Q: The target is ribosome hibernation promoting factor from Phycisphaerales.

Target sequence: MQIQVNPGDVDHSDAIETFVEEQVTHALRHHAEQVTRVEVHLRDMNGPKSGKDKRCMIEVRLAGHDPIAVEEDATSLYDAITKAAGKLQRAVQRKIERHEAHKSTP

Starting binder sequence: QKKKLSEERERRRKRLRKIAAEFMALAEIFEELLKRARGDKKARKLIEDDLGEAHVIFSRLAKKNGGYLSFSLSGDSITVYFYPDQ

Folding the sequences together gives this model.
């Protein structure tokens, strides 16, 4: 599984890269053999005092399936990454389950 | 030879449990700091950056002992994920 992290305008650090790679690897752990590429895009919008000015977008390429993309905004970058990885896990699980349900009809 | 390998696995499990326990205790401290910093965007960012740096250290230690250690952050709450058999 190849993971590319694009920090954009976020202060890039080893801590952020490590966290992203671990969250994505863990989120996709049950389907790793089907994942060919992951791209992660981080953005600091330096935005309004409303607070959700950090963004994490994750795009996953799956062998034999259309790509999946998820996005989360949050008040902290770690929160945005955690939420996006959780959303990714659920989206990949649903795509795989629909495929399996197609094979198995009651 | 078999006894020696079994003893090595037990030592690694002991280290992993200690690593996880220490990070969980640290996470509780960070949770309290975040709760006290509600409404202070700059303070919360500094606290979160320090948590991330601490996680790098603990994650590396866990990996050296065959484990996985990470966390999730939702608002002021930190959940620690620990899997000793990776």
């Amino acid at each position: 599984m190849q993971i590319q992290v694009n920090p954009g305008d976020v202060d890039h650090s080893d801590a952020i890269e490590t966290f992203v790679e671990e969250q994505v690897t863990h989120a996709l752990r049950h389907h790793a053999e089907q994942v060919t590429r992951v791209e992660v895009h981080l953005r600091d919008m330096n935005g309004p005092k409303s607070g959700k000015d950090k963004r994490c977008m994750i795009e996953v390429r799956l062998a034999g399936h259309d790509p999946i993309a998820v996005e989360e905004d949050a008040t902290s970058l770690y929160d945005a990454i955690t939420k996006a990885a959780g959303k990714l896990q659920r989206a990949v699980q649903r795509k795989i389950e629909r495929h399996e349900a197609h094979k198995s009809t009651p | 030879q078999k006894k020696k390998l079994s003893e090595e696995r037990e030592r690694r499990r002991k280290r992993l449990r200690k690593i996880a326990a220490e990070f969980m205790a640290l996470a509780e401290i960070f949770e309290e700091l975040l709760k006290r910093a509600r409404g202070d965007k700059k303070a919360r960012k500094l606290i979160e950056d320090d948590l991330g740096e601490a996680h790098v250290i603990f994650s590396r230690l866990a990996k050296k002992n065959g484990g996985y250690l990470s966390f999730s952050l939702s608002g002021d709450s930190i959940t620690v994920y620990f899997y000793p058999d990776q």

A: All structures and outcomes here come from computation, and none has been measured by experiment.

Q: The first round makes Gly52Glu + Glu53Leu + Val56Leu in the binder. Where do these sit?

A: In helix 2. Val56 rests against target Ala15 and Thr18, Gly52 grazes Ala15 and Tyr78, and Glu53 grazes Ala15. Computed binding goes down sharply, and no reliable binding pose emerges. Larger side chains at 52 and 56 may crowd the target.

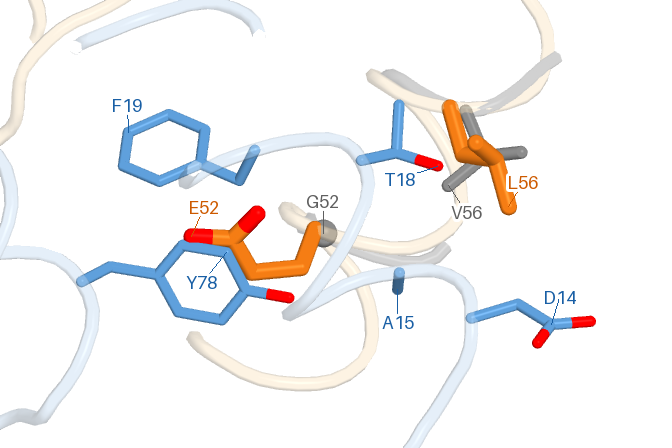
Val56Leu and Gly52Glu are overlaid on the parent pose near target Ala15, Thr18 and Tyr78, with old side chains gray, new ones orange and target residues blue. These views use one predicted model apiece and draw its polar contacts as dashes; the text counts only contacts that most of the models share.

Q: What about Glu53Gly + Phe71Leu + Ser74Ala?

A: Phe71, in binder strand 1, lies against target Phe19 and Tyr78, and its backbone hydrogen-bonds to Gln23. Glu53 and Ser74 only brush target Ala15 and Asp79, respectively. This variant is predicted to bind far worse, and its placement is uncertain. Leucine may be a poor substitute for a ring between two aromatic neighbours.

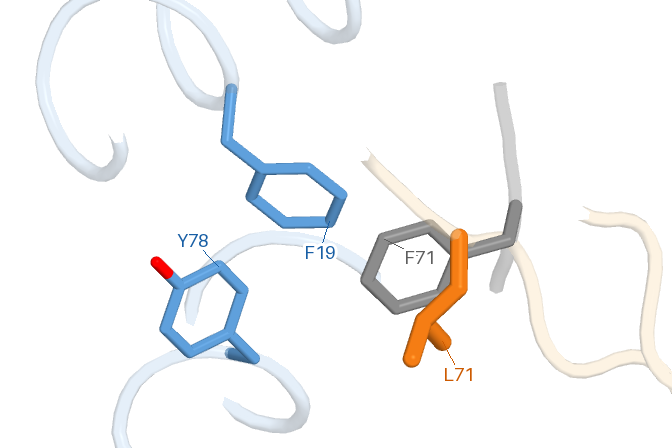
Phe71Leu is shown beside target Phe19 and Tyr78.

Q: And Tyr68Ser + Phe71Val + Tyr83Ala?

A: Besides Phe71, this changes two strand tyrosines that contact target His26, with Tyr68 also hydrogen-bonding to the target's Glu22 backbone. The modelled interface deteriorates greatly, leaving no dependable pose. Removing three rings together probably strips away too much packing surface.

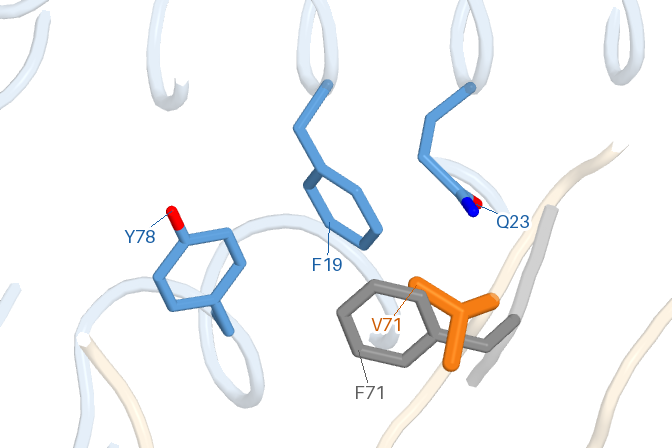
Phe71Val is overlaid on the parent pose with target Phe19, Gln23 and Tyr78.

Q: How does Glu48Asp + Val56Ile + Leu69Phe fare?

A: Glu48 in helix 2 lightly touches target Ser76 and Tyr78, Val56 meets target Ala15 and Thr18, and Leu69 in strand 1 skims target Glu22. The result is expected to be a much weaker binder, with no settled position. Each substitution keeps its chemical character, so shape may be the problem.

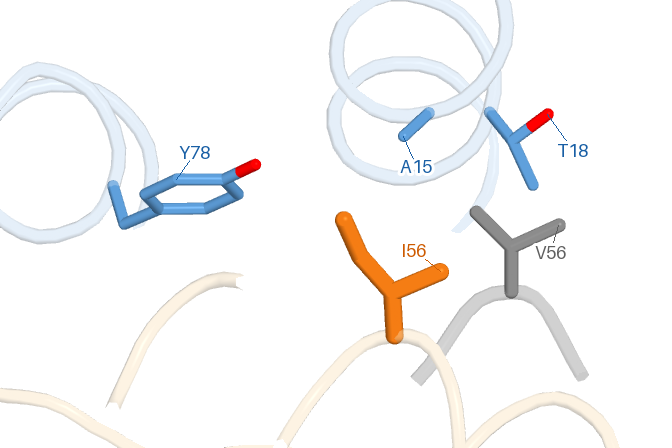
Val56Ile appears with target Ala15, Thr18 and Tyr78.

Q: What happens with Glu53Ala + Lys63Tyr + Tyr83Phe?

A: Lys63 in helix 2 forms a salt bridge with target Glu22, while Glu53 borders target Ala15 and Tyr83 leans on target His26. Computed binding goes down. The new contacts cannot be assigned, but tyrosine lacks lysine's positive charge, which plausibly contributes.

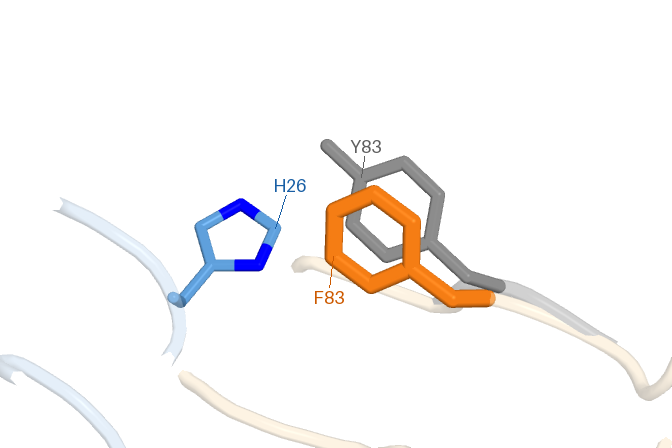
Tyr83Phe is superimposed on the parent pose beside target His26.

Q: Next is Glu48Pro + Glu53Tyr + Ser59Ala. What does it alter?

A: All three are in helix 2. Ser59 hydrogen-bonds to target Glu22, and the glutamates make glancing contacts around target Tyr78 and Ala15. The variant is far inferior by the score and lacks a trustworthy pose. Proline may distort the helix, and alanine has no hydroxyl to offer Glu22.

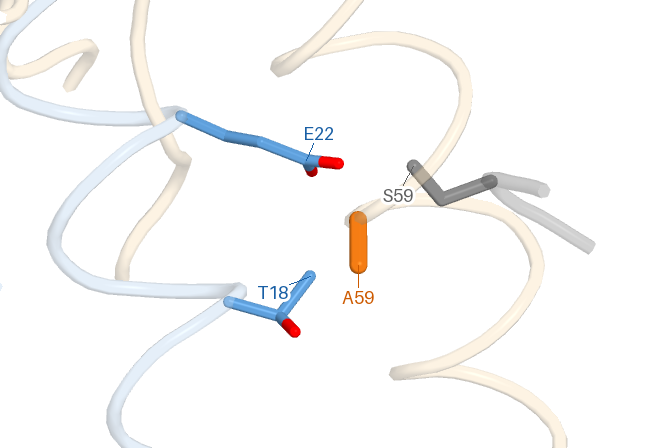
Ser59Ala is overlaid on the parent pose near target Thr18 and Glu22.

Q: What about Glu48Asp + Tyr68Phe + Ser72Thr?

A: Glu48 brushes target Ser76 and Tyr78, Tyr68 engages target Glu22 and His26, and Ser72 in strand 1 meets target Thr82. The design is predicted to bind worse. Phe68 loses the hydrogen bond but lies against target Glu22, Gln23 and His26, while Asp48 and Thr72 keep the earlier contacts. These changes identify no clear cause.

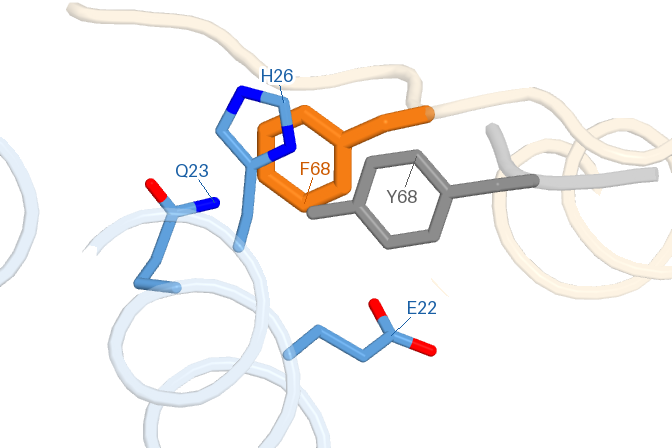
Tyr68Phe is shown with target Glu22, Gln23 and His26.

Q: Still from the starting binder, what does Tyr68Phe + Pro84Leu + Asp85Asn do?

A: Tyr68 has those same partners, while Pro84 in strand 2 and Asp85 in the following loop have no lasting target contact. The modelled interface improves, and this becomes the parent sequence. Phe68 rests on target Glu22 and His26, and the other two remain out of contact. The hydroxyl at 68 seems dispensable, but Tyr68Phe also featured in the previous round, so it cannot take the credit alone.

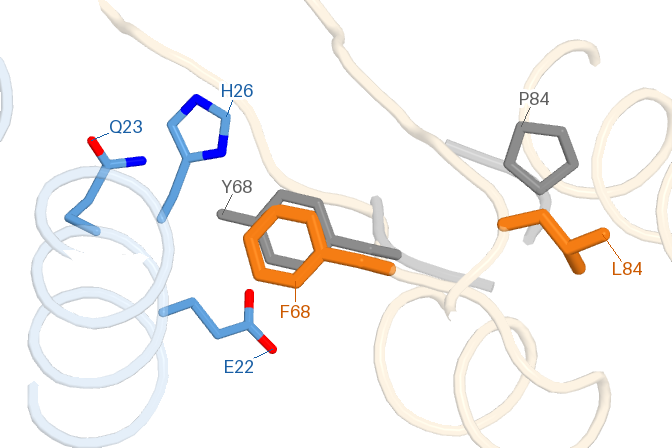
Tyr68Phe and Pro84Leu are shown with target Glu22, Gln23 and His26.

Q: How does Ser59Asn + Phe68Leu + Tyr83Phe compare with that parent?

A: In the parent, Ser59 hydrogen-bonds to target Glu22, Tyr83 to target His26, and Phe68 touches both partners. Computed binding goes down steeply, and the pose is unresolved. Disturbing both hydrogen bonds while removing a ring may loosen the hold on this target helix.

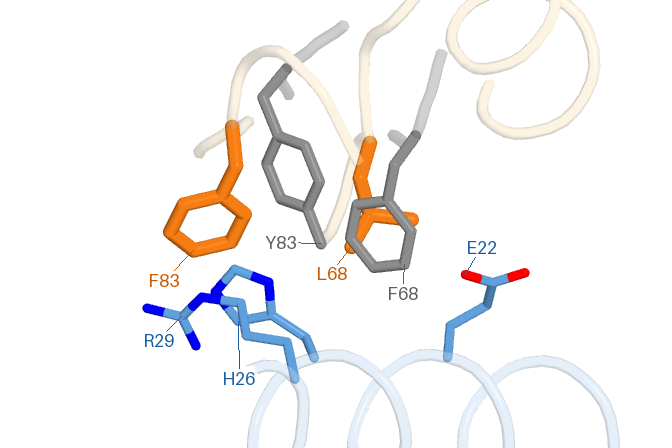
Phe68Leu and Tyr83Phe appear near target Glu22, His26 and Arg29.

Q: And Leu61Lys + Ser72Thr + Ser74Asp?

A: Leu61 in helix 2 has no steady target partner, Ser72 contacts target Thr82, and Ser74 just reaches target Asp79. The variant is inferior by the score. Lys61 stays out of contact and Thr72 still meets Thr82, but Asp74 puts a negative charge near Asp79, suggesting repulsion. Ser72Thr, shared with the seventh round, could also contribute.

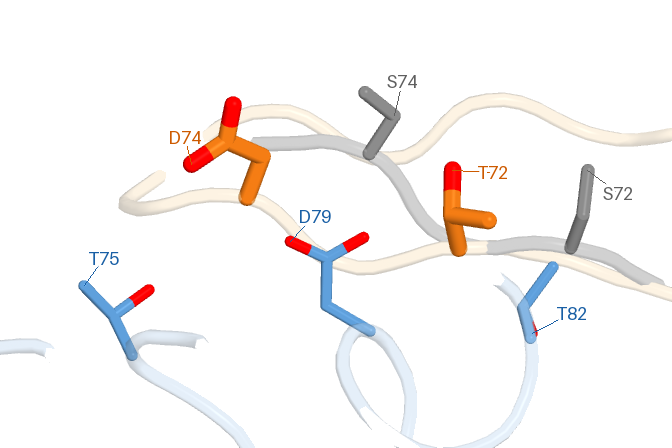
Ser72Thr and Ser74Asp are shown with target Thr75, Asp79 and Thr82.

Q: What follows from Ser59His + Leu69Arg + Tyr81Ser?

A: Ser59 bonds to target Glu22, which Leu69 grazes. Tyr81 in strand 2 hydrogen-bonds to target Gln23 and lies against His26. This is expected to be a far weaker binder, and it cannot be placed reliably. Histidine may be too bulky at 59, and serine too small at 81 to reach His26.

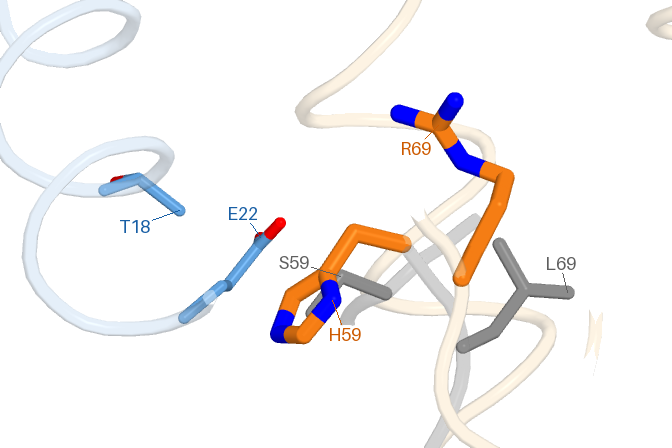
Ser59His and Leu69Arg appear with target Thr18 and Glu22.

Q: What about Ser70Asn + Phe71Asn + Tyr81Thr?

A: All three strand residues hydrogen-bond to target Gln23, Phe71 through its backbone, and the two rings also supply packing. The modelled interface deteriorates severely, with no convincing pose. A small polar residue at 71 probably suits target Phe19 and Tyr78 poorly.

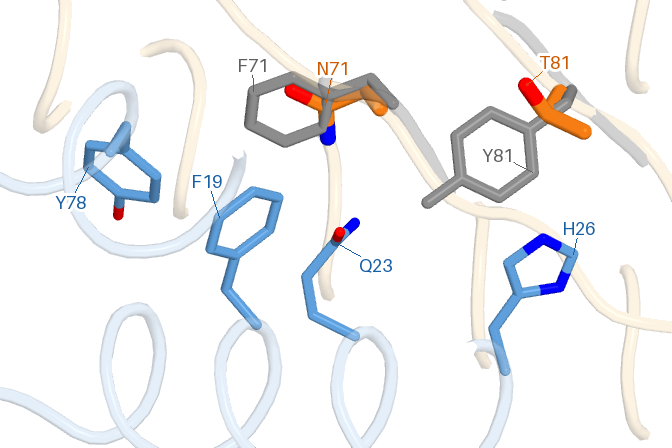
Tyr81Thr and Phe71Asn are overlaid on the parent pose with target Phe19, Gln23, His26 and Tyr78.

Q: How does Lys41Glu + Glu48Pro + Ser59Thr turn out?

A: Lys41 in helix 2 forms a salt bridge with target Asp53, close to Lys54. Glu48 skims target Ser76, Leu77 and Tyr78, and Ser59 bonds to target Glu22. The variant is predicted to bind much worse, and its contacts are uncertain. Reversing the charge at 41 could repel Asp53, and proline may again strain the helix.

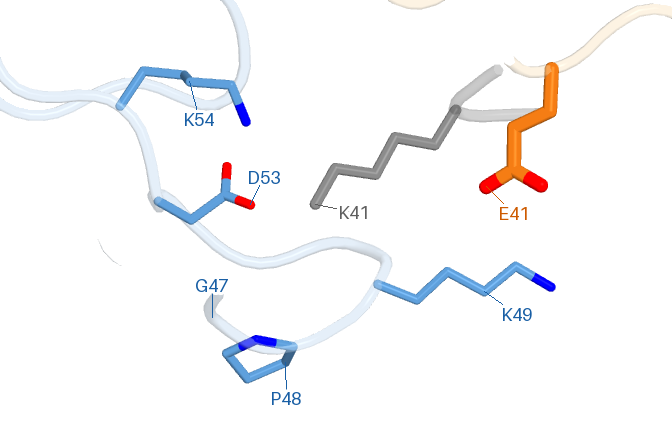
Lys41Glu is superimposed on the parent pose near target Lys49, Asp53 and Lys54.

Q: And Ala21Lys + Gly39Asn + Lys41Arg?

A: Ala21 in helix 1 makes no regular target contact, loop residue Gly39 brushes target Lys49, and Lys41 pairs with target Asp53. Computed binding goes up, so all three substitutions enter the parent sequence. Arg41 keeps the salt bridge, still near target Lys54, while Lys21 and Asn39 have no steady partners. Elsewhere, the backbone of binder Gly75 gains a hydrogen bond to target Asp79. The binder may settle a little differently, though no single substitution is shown to cause this.

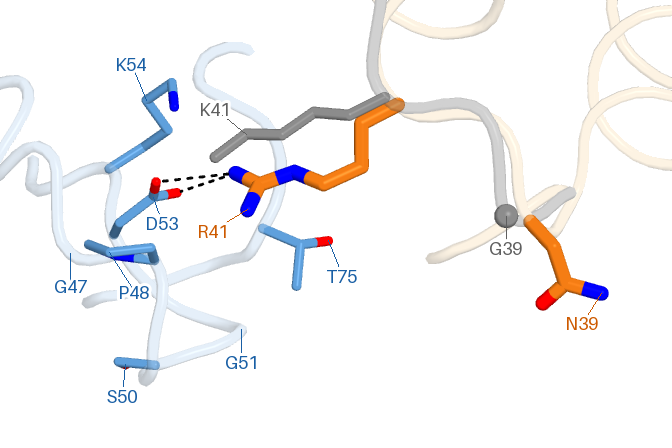
Lys41Arg and Gly39Asn are shown near target Gly51, Asp53 and Lys54.

Q: What does Glu48Lys + Phe71Val + Tyr83Pro do?

A: Glu48 now hydrogen-bonds to target Ser76 and rests on Tyr78. Phe71 meets target Phe19 and Tyr78, and Tyr83 engages target His26 and Arg29. The variant is greatly inferior by the score, without a clear pose. Valine probably underfills the aromatic site, and proline may disrupt strand 2.

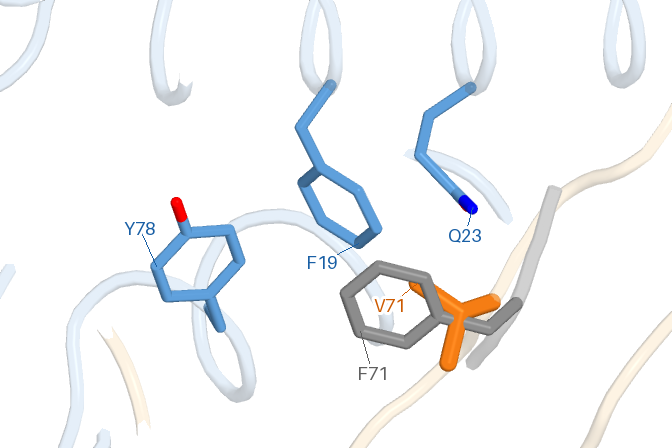
Phe71Val is laid onto the parent pose beside target Phe19, Gln23 and Tyr78.

Q: What about Arg41His + Gly52Ile + Phe68Leu?

A: Arg41 pairs with target Asp53, Gly52 grazes target Ala15 and Tyr78, and Phe68 covers target Glu22, Thr25 and His26. Computed binding goes down a long way, and no pose is dependable. Histidine is shorter than arginine and mostly neutral, so it likely forfeits the salt bridge, while isoleucine may not fit at 52.

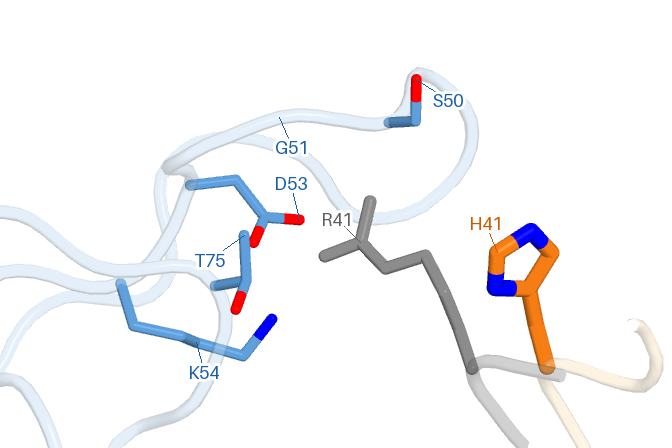
Arg41His appears with target Gly51, Asp53 and Lys54.

Q: How does Lys45Asn + Val56His + Phe68Tyr fare?

A: Lys45 in helix 2 forms a salt bridge with target Asp11, Val56 sits against target Ala15 and Thr18, and Phe68 packs as before. The design is predicted to bind far worse. Asn45 loses the bridge, His56 contacts target Asp14 and Ala15 and hydrogen-bonds to Thr18, and Tyr68 regains its bond to the target's Glu22 backbone. Binder Leu73 and Gly75 lose their contacts with target Tyr78 and Asp79, so the new bonds may come at the cost of the wider fit.

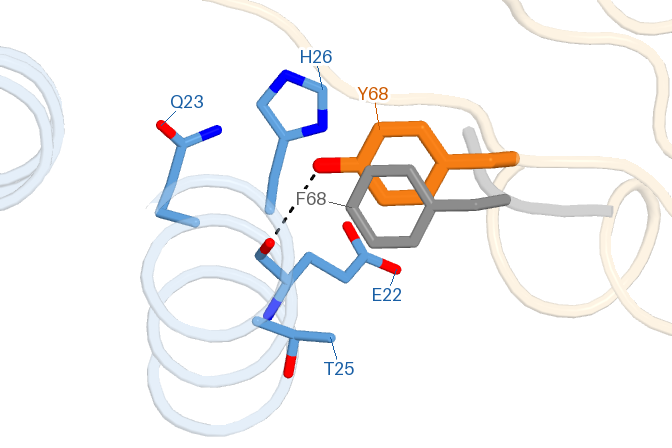
Phe68Tyr is shown with target Glu22, Thr25 and His26.

Q: And Arg41Gln + Phe68Tyr + Tyr81Gln?

A: Arg41 bridges to target Asp53, Phe68 spans target Glu22, Thr25 and His26, and Tyr81 engages target Gln23 and His26. The modelled interface deteriorates markedly. Gln41 has no stable contact, Tyr68 retains only His26, Gln81 scarcely reaches Gln23, and binder Gly75 loses its bond to target Asp79. Losses in separate parts of the interface probably add up.

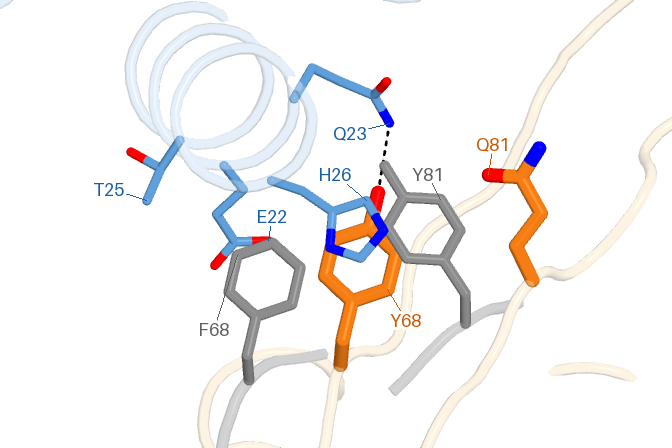
Phe68Tyr and Tyr81Gln appear beside target Glu22, Gln23 and His26.

Q: What happens with Met24Glu + Ile57Lys + Tyr81Phe?

A: Met24 in helix 1 and Ile57 in helix 2 have no sustained target contact, while Tyr81 bonds to target Gln23 and leans on His26. This variant is expected to be a stronger binder, and all three substitutions are kept. Phe81 still packs against His26 without the Gln23 bond, and Glu24 and Lys57 stay off the interface. The ring seems to matter more than its hydroxyl, but the contacts do not explain the gain.

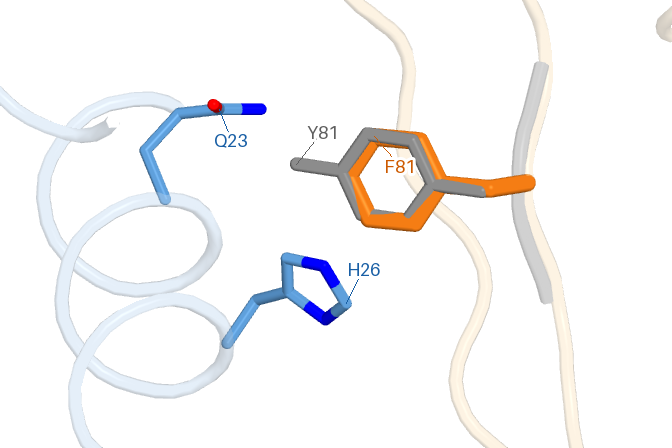
Tyr81Phe is shown with target Gln23 and His26.

Q: Which design comes out best overall?

A: That one, with this sequence: QKKKLSEERERRRKRLRKIAKEFEALAEIFEELLKRARNDRKARKLIEDDLGEAHVKFSRLAKKNGGFLSFSLSGDSITVFFYLNQ

It carries Ala21Lys + Met24Glu + Gly39Asn + Lys41Arg + Ile57Lys + Tyr68Phe + Tyr81Phe + Pro84Leu + Asp85Asn. It is predicted to bind far better than the starting design, and its interface is modelled with confidence.

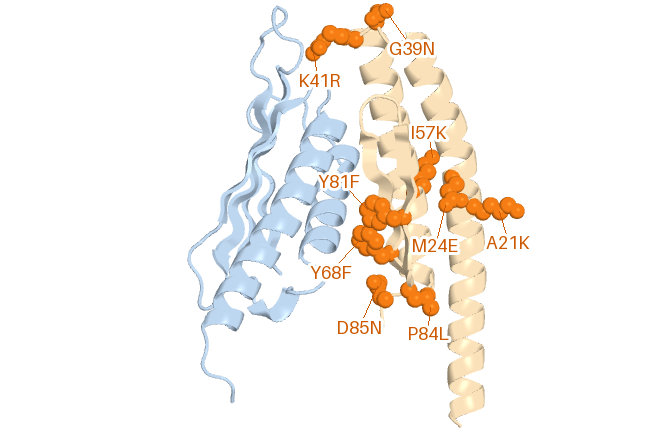
The whole final complex shows the target in pale blue, the binder in pale orange, and side chains that differ from the start as orange spheres.

Q: What does this target want from a binder?

A: The predictions favor aromatic rings on the binder's strands: Phe71 against target Phe19 and Tyr78, and Phe68, Phe81 and Tyr83 around target His26. Hydroxyls appear unnecessary at 68 and 81, whereas Tyr83 hydrogen-bonds to His26. Binder Ser70 and the Phe71 backbone bond to target Gln23, and the backbones of Leu73 and Gly75 bond to target Thr82 and Asp79.

Along helix 2, they favor positive residues facing the target's acids, with Arg41 at Asp53 and Lys63 at Glu22. They also favor binder Glu48 at target Ser76 and Tyr78, and compact residues facing the target helix: Gly52, Val56, and Ser59 with its bond to target Glu22.

They disfavor removing the rings, adding bulk at those compact positions, putting proline in the contacting helix or at 83, and placing acids beside target Asp53 or Asp79. Because every round changes several residues together, each preference remains an inference.